# Edits to a nanobody against a Paenibacillus carrier domain

The nanobody covered a mostly helical surface of a carrier domain-containing protein from Paenibacillus, where leucine, isoleucine and methionine side chains lay among charged and polar residues. All structures and binding effects described here were computed, not measured.

Target sequence: MNKFELVQSIISKIMNVPVEKVTLESVKSDFEHWDSLNQLNLVMELEAIFNVSIPIDEIANIDSVESILHILNSIHN

Starting nanobody: AVQLQASGGGFVQPGGSLRLSCAASGFTFSSYGMGWFRQAPGKEREFVSYINDDGTRTYYEDSVKGRFTISRDNSKNTVYLQMNSLRAEDTATYYCAAVGRNPYEIGLTFYWGQGTQVTVSS

Modelled complex:
Amino acid sequence: MNKFELVQSIISKIMNVPVEKVTLESVKSDFEHWDSLNQLNLVMELEAIFNVSIPIDEIANIDSVESILHILNSIHN
Amino acid sequence: AVQLQASGGGFVQPGGSLRLSCAASGFTFSSYGMGWFRQAPGKEREFVSYINDDGTRTYYEDSVKGRFTISRDNSKNTVYLQMNSLRAEDTATYYCAAVGRNPYEIGLTFYWGQGTQVTVSS
Repeated sequence: MNKFELVQSIISKIMNVPVEKVTLESVKSDFEHWDSLNQLNLVMELEAIFNVSIPIDEIANIDSVESILHILNSIHN
Repeated sequence: AVQLQASGGGFVQPGGSLRLSCAASGFTFSSYGMGWFRQAPGKEREFVSYINDDGTRTYYEDSVKGRFTISRDNSKNTVYLQMNSLRAEDTATYYCAAVGRNPYEIGLTFYWGQGTQVTVSS
């Protein structure tokens, strides 16, 4: 699975929405359940699945699918 | 058996401070993130704060950010919540939890402790 497909499945599960509702254009405000607890859940799952540590200053920048992919691409390189 | 006991609650006036403690046993404390949660009567339990296993990462609900500080002492198997500038809306039973990732599915797993009452009233 590519990075987008993994991120898509993580958000789908955590936010309790069908996977097809998570697109490259999806933002935090598109999801009723994207609250502070699920932000934590999302960060922990991203770090585990991608085997990375997301810098604390980047966590606040996680507000969309695009922002997540940008962060993941920058850490892996 | 996993045991988590929150303590340090009490009665305090608005603007006051309290420090909560949560003593842990029955598991490898240094391997788990820890969280504080609260529940007011008639309301759902809500997230307050989280600290990861080595204490290098912390998270706060927006309403407590800047007023509350989570910390941990892995040598004492204890997590703390320093609560400053307390308000009436902070009145609740406060619970600590060990927080882990479910290895079989996406989502957090919680091991809940007994709560301690915080009452902010003039």

Numbering is sequential along each chain and follows no antibody scheme. Target residues are always marked as such, and all others belong to the binder. Each mutant was made from, and compared with, the best design so far, called the reference.

## CDR2 and CDR3 side chains at the interface

R57L replaced a CDR2 arginine that formed a salt bridge with target E47, hydrogen-bonded to the backbone of target I54 and rested against target I56. The computed call was weaker binding. No reliable pose emerged, plausibly because a leucine side chain can make neither polar interaction.

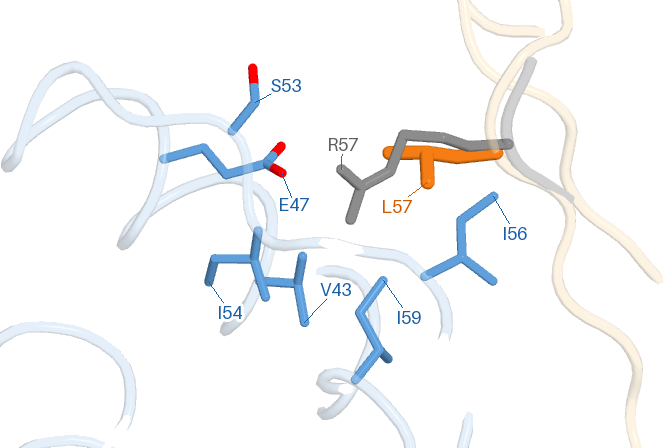
R57L overlaid on the reference pose, with the old side chain gray, the new one orange and target residues, including E47, I54 and I56, blue. Only one of the repeated predictions is pictured each time, with dashes for its possible hydrogen bonds; the text goes by what most predictions agree on, which may be fewer bonds.

The next mutant combined D53E in CDR2 with P103Y and I106V in CDR3. Of the original residues, only I106 made steady contacts, with target I10, K13, I14 and E45. Swapping in all three was predicted to leave an about equally good binder, and they were not kept. E53 and Y103 found no lasting partner, which may explain their tolerance. V106 lost target I10, while R57 stopped packing against target I56 and R101 against target E45.

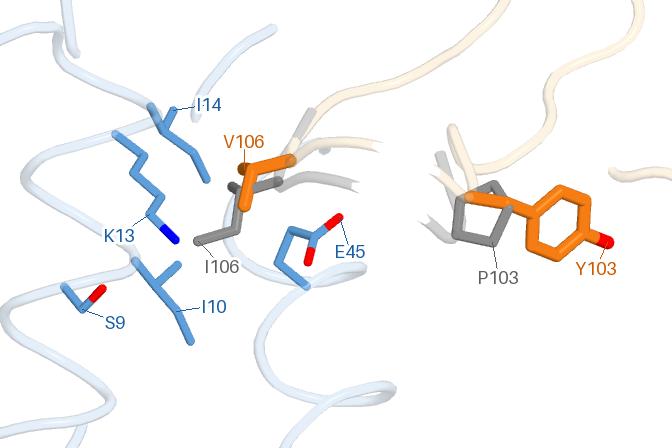
I106V and P103Y, shown with target I10, K13, I14 and E45.

Y59I replaced a CDR2 tyrosine that lay against target L40 and I59. The prediction classed it as affinity-reducing. The complex could not be modelled with confidence, suggesting that the smaller, branched side chain could not stand in for the ring in this sequence context.

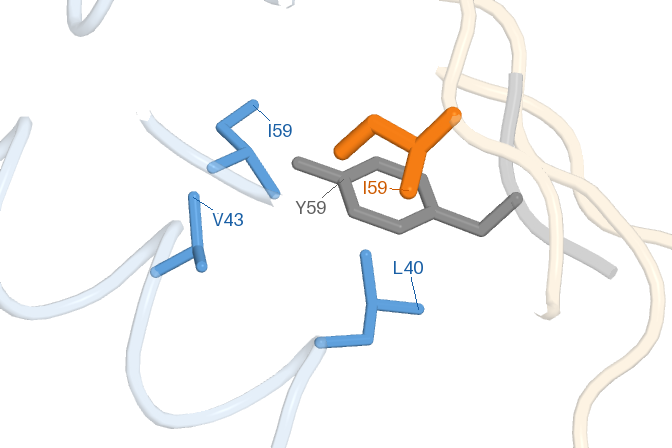
Y59I beside target L40, V43 and I59.

Y50I removed another CDR2 ring, which contacted target L40. In silico, it lowered affinity for the target. The binder's placement became uncertain, perhaps because isoleucine, although hydrophobic, lacks the reach and flat face of tyrosine.

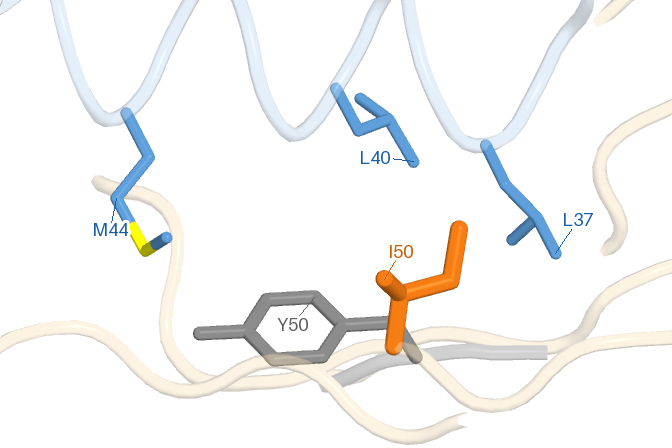
Y50I with target L37, L40 and M44.

I106V alone shortened the CDR3 side chain that touched target I10, K13, I14 and E45. Next to the reference, this mutant was predicted to bind about equally well, and it was not adopted. Valine kept every partner except target I10, so that contact appeared dispensable.

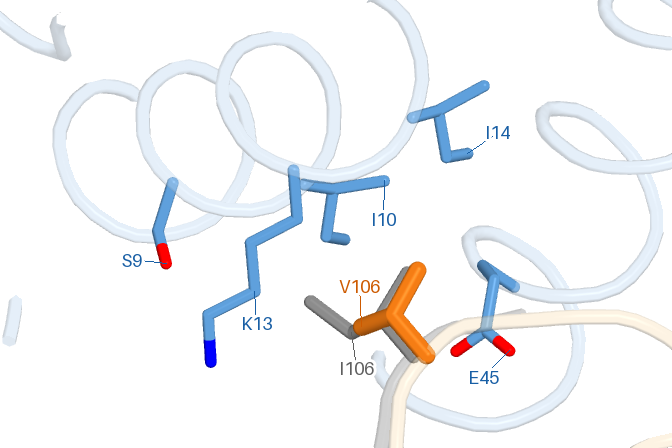
I106V near target I10, K13, I14 and E45.

R101W replaced a CDR3 arginine that packed against target E45 and A48 and formed a salt bridge with that glutamate. The call was a predicted loss of affinity. No dependable pose was found. Tryptophan offers ample packing surface, but its rigid, uncharged ring probably suited this acidic site poorly.

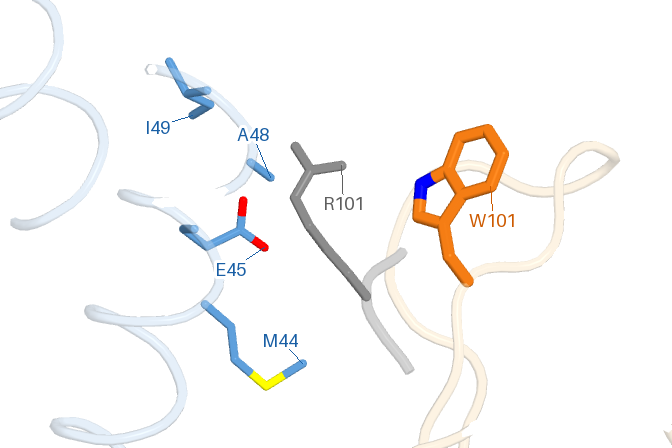
R101W overlaid on the reference pose, with target M44, E45 and A48.

L108I changed the branching of a CDR3 residue that sat against target N41 and M44. Swapping in isoleucine was expected to leave a weaker binder. The mutant had no well-defined pose. Because the two side chains are similarly hydrophobic isomers, shape was the likely cause.

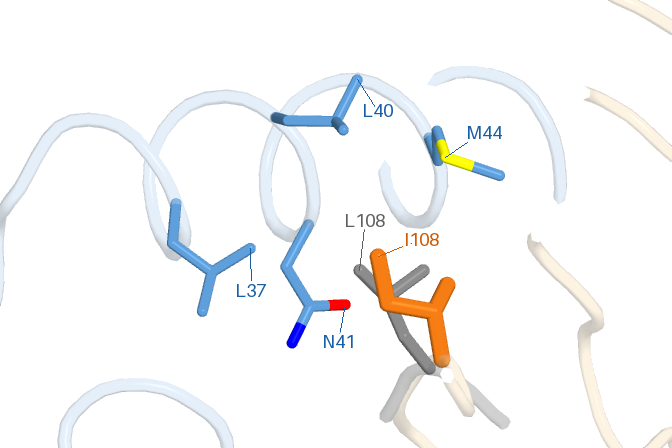
L108I among target L37, L40, N41 and M44.

L108Q put a polar amide in place of the same leucine, beside target N41 and M44. Its computed classification was affinity-reducing. Modelling did not settle on a complex, consistent with a site that needed leucine's nonpolar character as well as its shape.

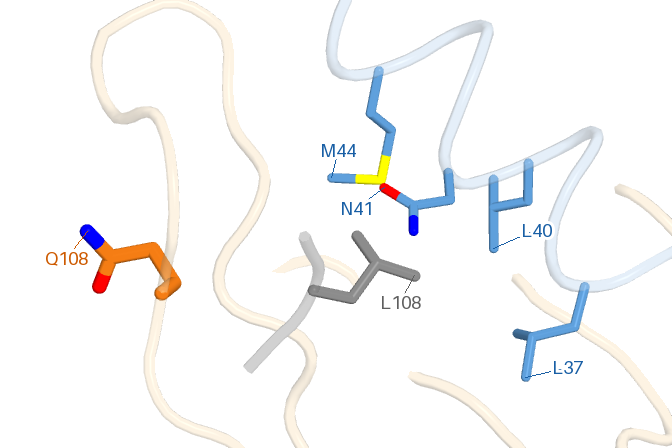
L108Q overlaid on the reference pose, near target L40, N41 and M44.

Y50S exchanged the CDR2 tyrosine on target L40 for a small polar residue. In silico, affinity fell. No trustworthy pose remained. Neither serine's hydroxyl nor isoleucine's hydrocarbon had substituted for tyrosine, which pointed to a need for the large ring.

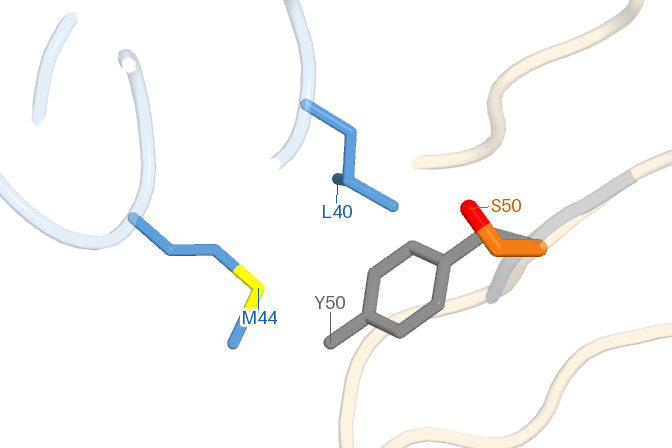
Y50S overlaid on the reference pose, with target L40 and M44.

## The CDR2 strand and the base of CDR3

T56M, R57Q and Y59I were made together in CDR2. T56 had only grazed target I56, R57 had engaged target E47, I54 and I56, and Y59 had covered target L40 and I59. Next to the reference, the mutant was predicted to bind better, and it became the new reference.

M56 still only grazed target I56. Q57 replaced the salt bridge to target E47 with a hydrogen bond, kept the bond to the target I54 backbone and packed against target I59. Binder I59 retained the tyrosine's partners, and the backbone of framework Y60 gained a hydrogen bond to target S36. The strand may have settled differently against the target. No single edit could be credited, but Y59I, unfavorable alone, was evidently tolerated with these neighbors.

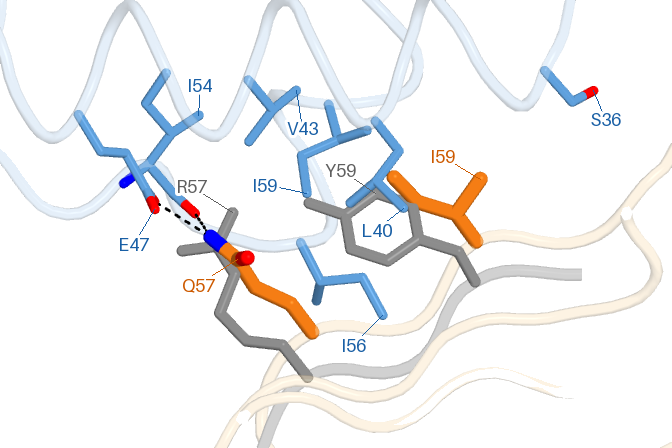
R57Q and Y59I with target S36, L40, E47, I54 and I59.

V99I enlarged a residue at the base of CDR3 that was in marginal contact with target L40 and M44. The computed call was poorer binding. I99 packed against target L40, but I106 lost target I10. Since I106V had shed that contact harmlessly, the loss may have been a sign that the added bulk displaced the loop.

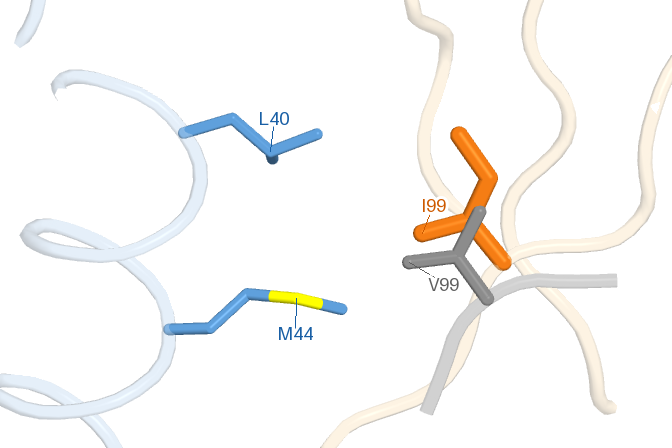
V99I beside target L40 and M44.

T58W introduced a large aromatic side chain where a CDR2 threonine had scarcely reached target I56. Swapping it in was predicted to give a stronger binder, and the edit was carried forward. W58 packed against target I56, probably burying hydrophobic surface that threonine had left exposed.

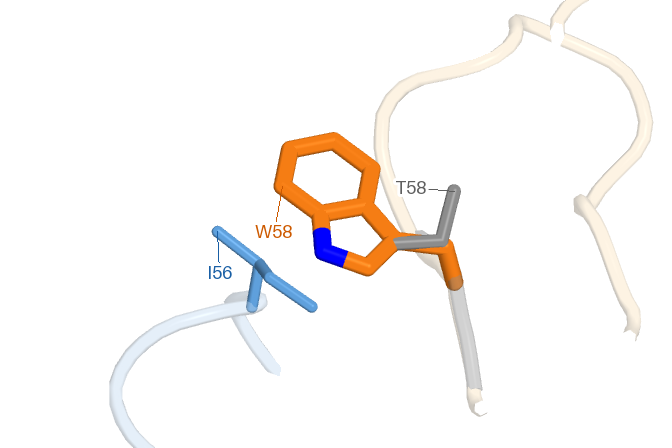
T58W next to target I56.

## Polar contacts and neighboring packing in CDR2 and CDR3

E105H replaced a CDR3 glutamate that formed a salt bridge with target K13. The prediction classed it as roughly affinity-neutral, and the reference was retained. H105 had no steady partner, and the backbone hydrogen bond from G107 to target E45 also disappeared. These interactions apparently added little net benefit, as is common when water competes for polar groups.

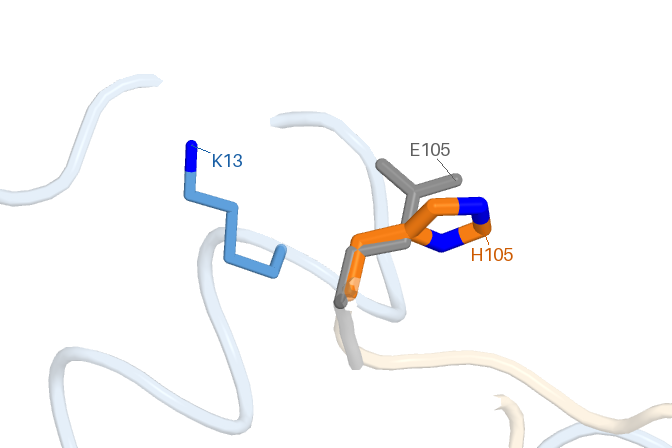
E105H with target K13.

Q57N, W58F and I59M made three conservative changes in CDR2. Q57 had bonded to target E47 and I54 and touched target I59, W58 had covered target I56, and binder I59 had contacted target Q39, L40 and I59. In silico, the combination lowered affinity sharply.

F58 and M59 kept their predecessors' partners. The shorter N57 bonded to the backbones of target I54 and I56 and packed against target I56 and I59, but no longer reached target E47. Y60 also lost its bond to target S36. Those missing hydrogen bonds may have driven the decline, although the edits were not separated.

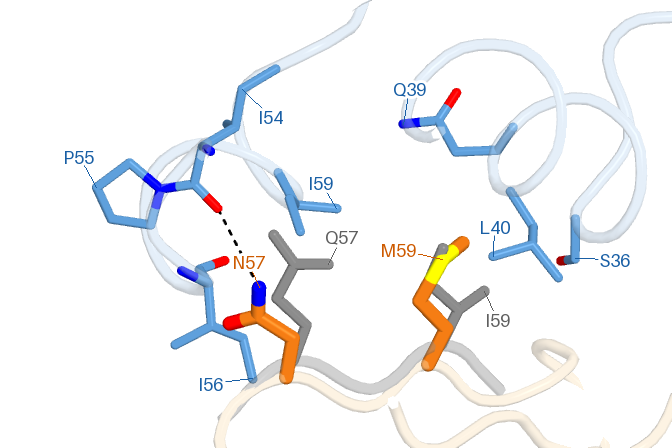
Q57N and I59M with target S36, Q39, L40, I54, I56 and I59.

Y50I, E105D and G107K altered, respectively, the ring on target L40, the salt-bridge partner of target K13 and the glycine whose backbone bonded to target E45. Next to the reference, this mutant was predicted to bind far worse. It yielded no credible pose. Y50I had already been unfavorable alone, but either CDR3 edit could have added to the loss.

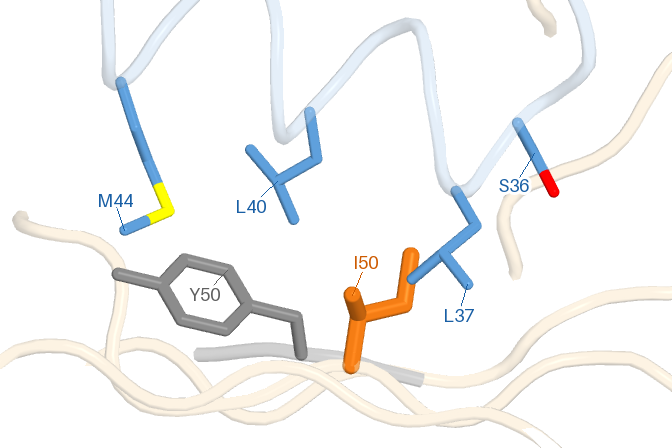
Y50I near target S36, L37, L40 and M44.

## CDR3 along the target helix

G107S added a small side chain to the glycine that hydrogen-bonded to target E45. The computed call was much weaker binding. The binder could not be placed reliably. Because E105H had lost the same bond without penalty, crowding or a backbone conformation favored by glycine seemed the likelier explanation.

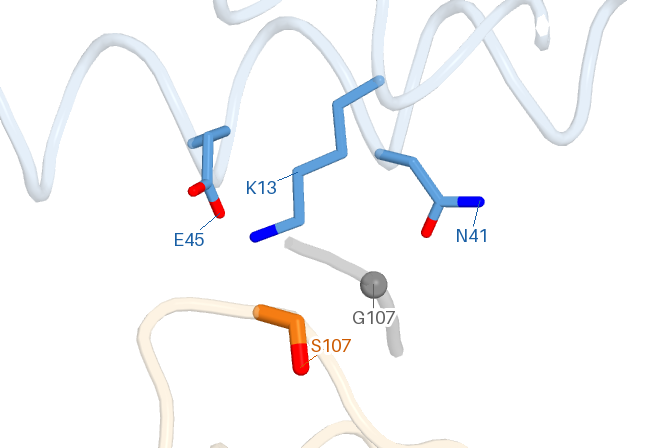
G107S with target K13, N41 and E45.

L108Q was tested again in the current reference, where the leucine contacted target L40, N41 and M44. Swapping in glutamine was expected to leave a far weaker binder. Again no convincing pose emerged, suggesting that the revised CDR2 could not compensate for a polar group on this largely hydrophobic patch.

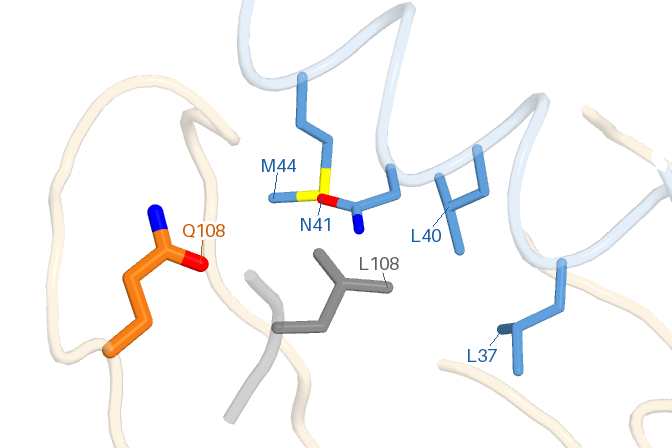
L108Q overlaid on the reference pose, among target L37, L40, N41 and M44.

G100V placed a branched side chain where glycine had only brushed target M44. It was classed as affinity-enhancing in the prediction and became the reference. V100 itself made no steady target contact, but Y50 gained packing against target M44. Valine may have stiffened the loop or repositioned its neighbors, although the contacts did not establish how.

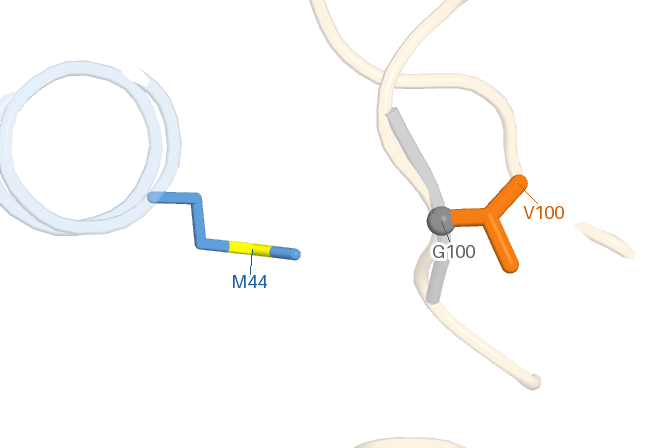
G100V near target M44.

R101Y replaced the arginine that now lay along target M44, E45 and A48 and retained its salt bridge with target E45. In silico, affinity dropped steeply. No pose could be assigned with confidence. As with tryptophan, an aromatic ring seemed unable to replace a flexible, positively charged side chain.

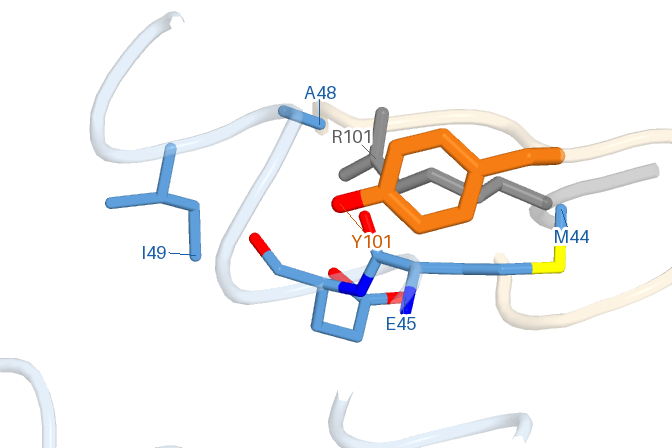
R101Y overlaid on the reference pose, with target M44, E45 and A48.

## The whole interface

The best design carried T56M, R57Q, T58W, Y59I and G100V. It was predicted to bind far better than the starting nanobody, and its interface was modelled with confidence.

Final nanobody: AVQLQASGGGFVQPGGSLRLSCAASGFTFSSYGMGWFRQAPGKEREFVSYINDDGMQWIYEDSVKGRFTISRDNSKNTVYLQMNSLRAEDTATYYCAAVVRNPYEIGLTFYWGQGTQVTVSS

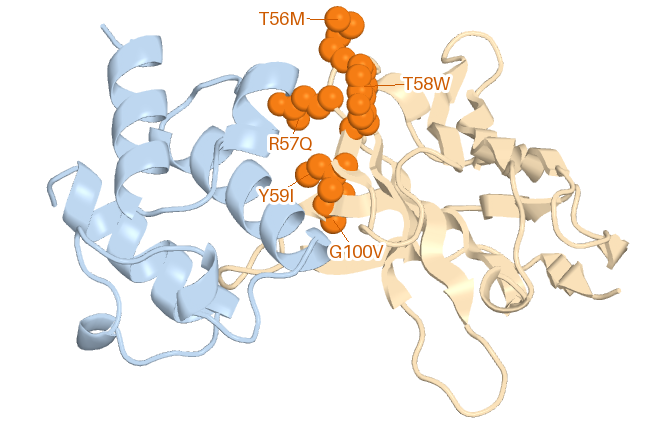
The final complex, with the target pale blue, the binder pale orange and side chains that differ from the start as orange spheres.

The predictions favored closely fitted nonpolar cover over target L37, L40 and M44, supplied by framework F37 and F47 together with Y50, I59, V99 and L108. Among the residues tried, tyrosine was preferred at binder position 50, valine at 99 and leucine at 108. Along CDR2, they favored a polar side chain at 57 long enough to reach both target E47 and the target I54 backbone, and tryptophan at 58 over target I56. Binder I59 was favored only in a combination with M56 and Q57, which also brought the Y60 backbone to target S36.

In CDR3, the predictions favored arginine at 101 opposite target E45, glycine at 107 and valine at 100, while tolerating histidine at 105 and valine at 106. They argued against removing the ring at 50, a nonpolar residue at 57, extra bulk at 99, aromatics at 101, a side chain at 107, and altered branching or added polarity at 108.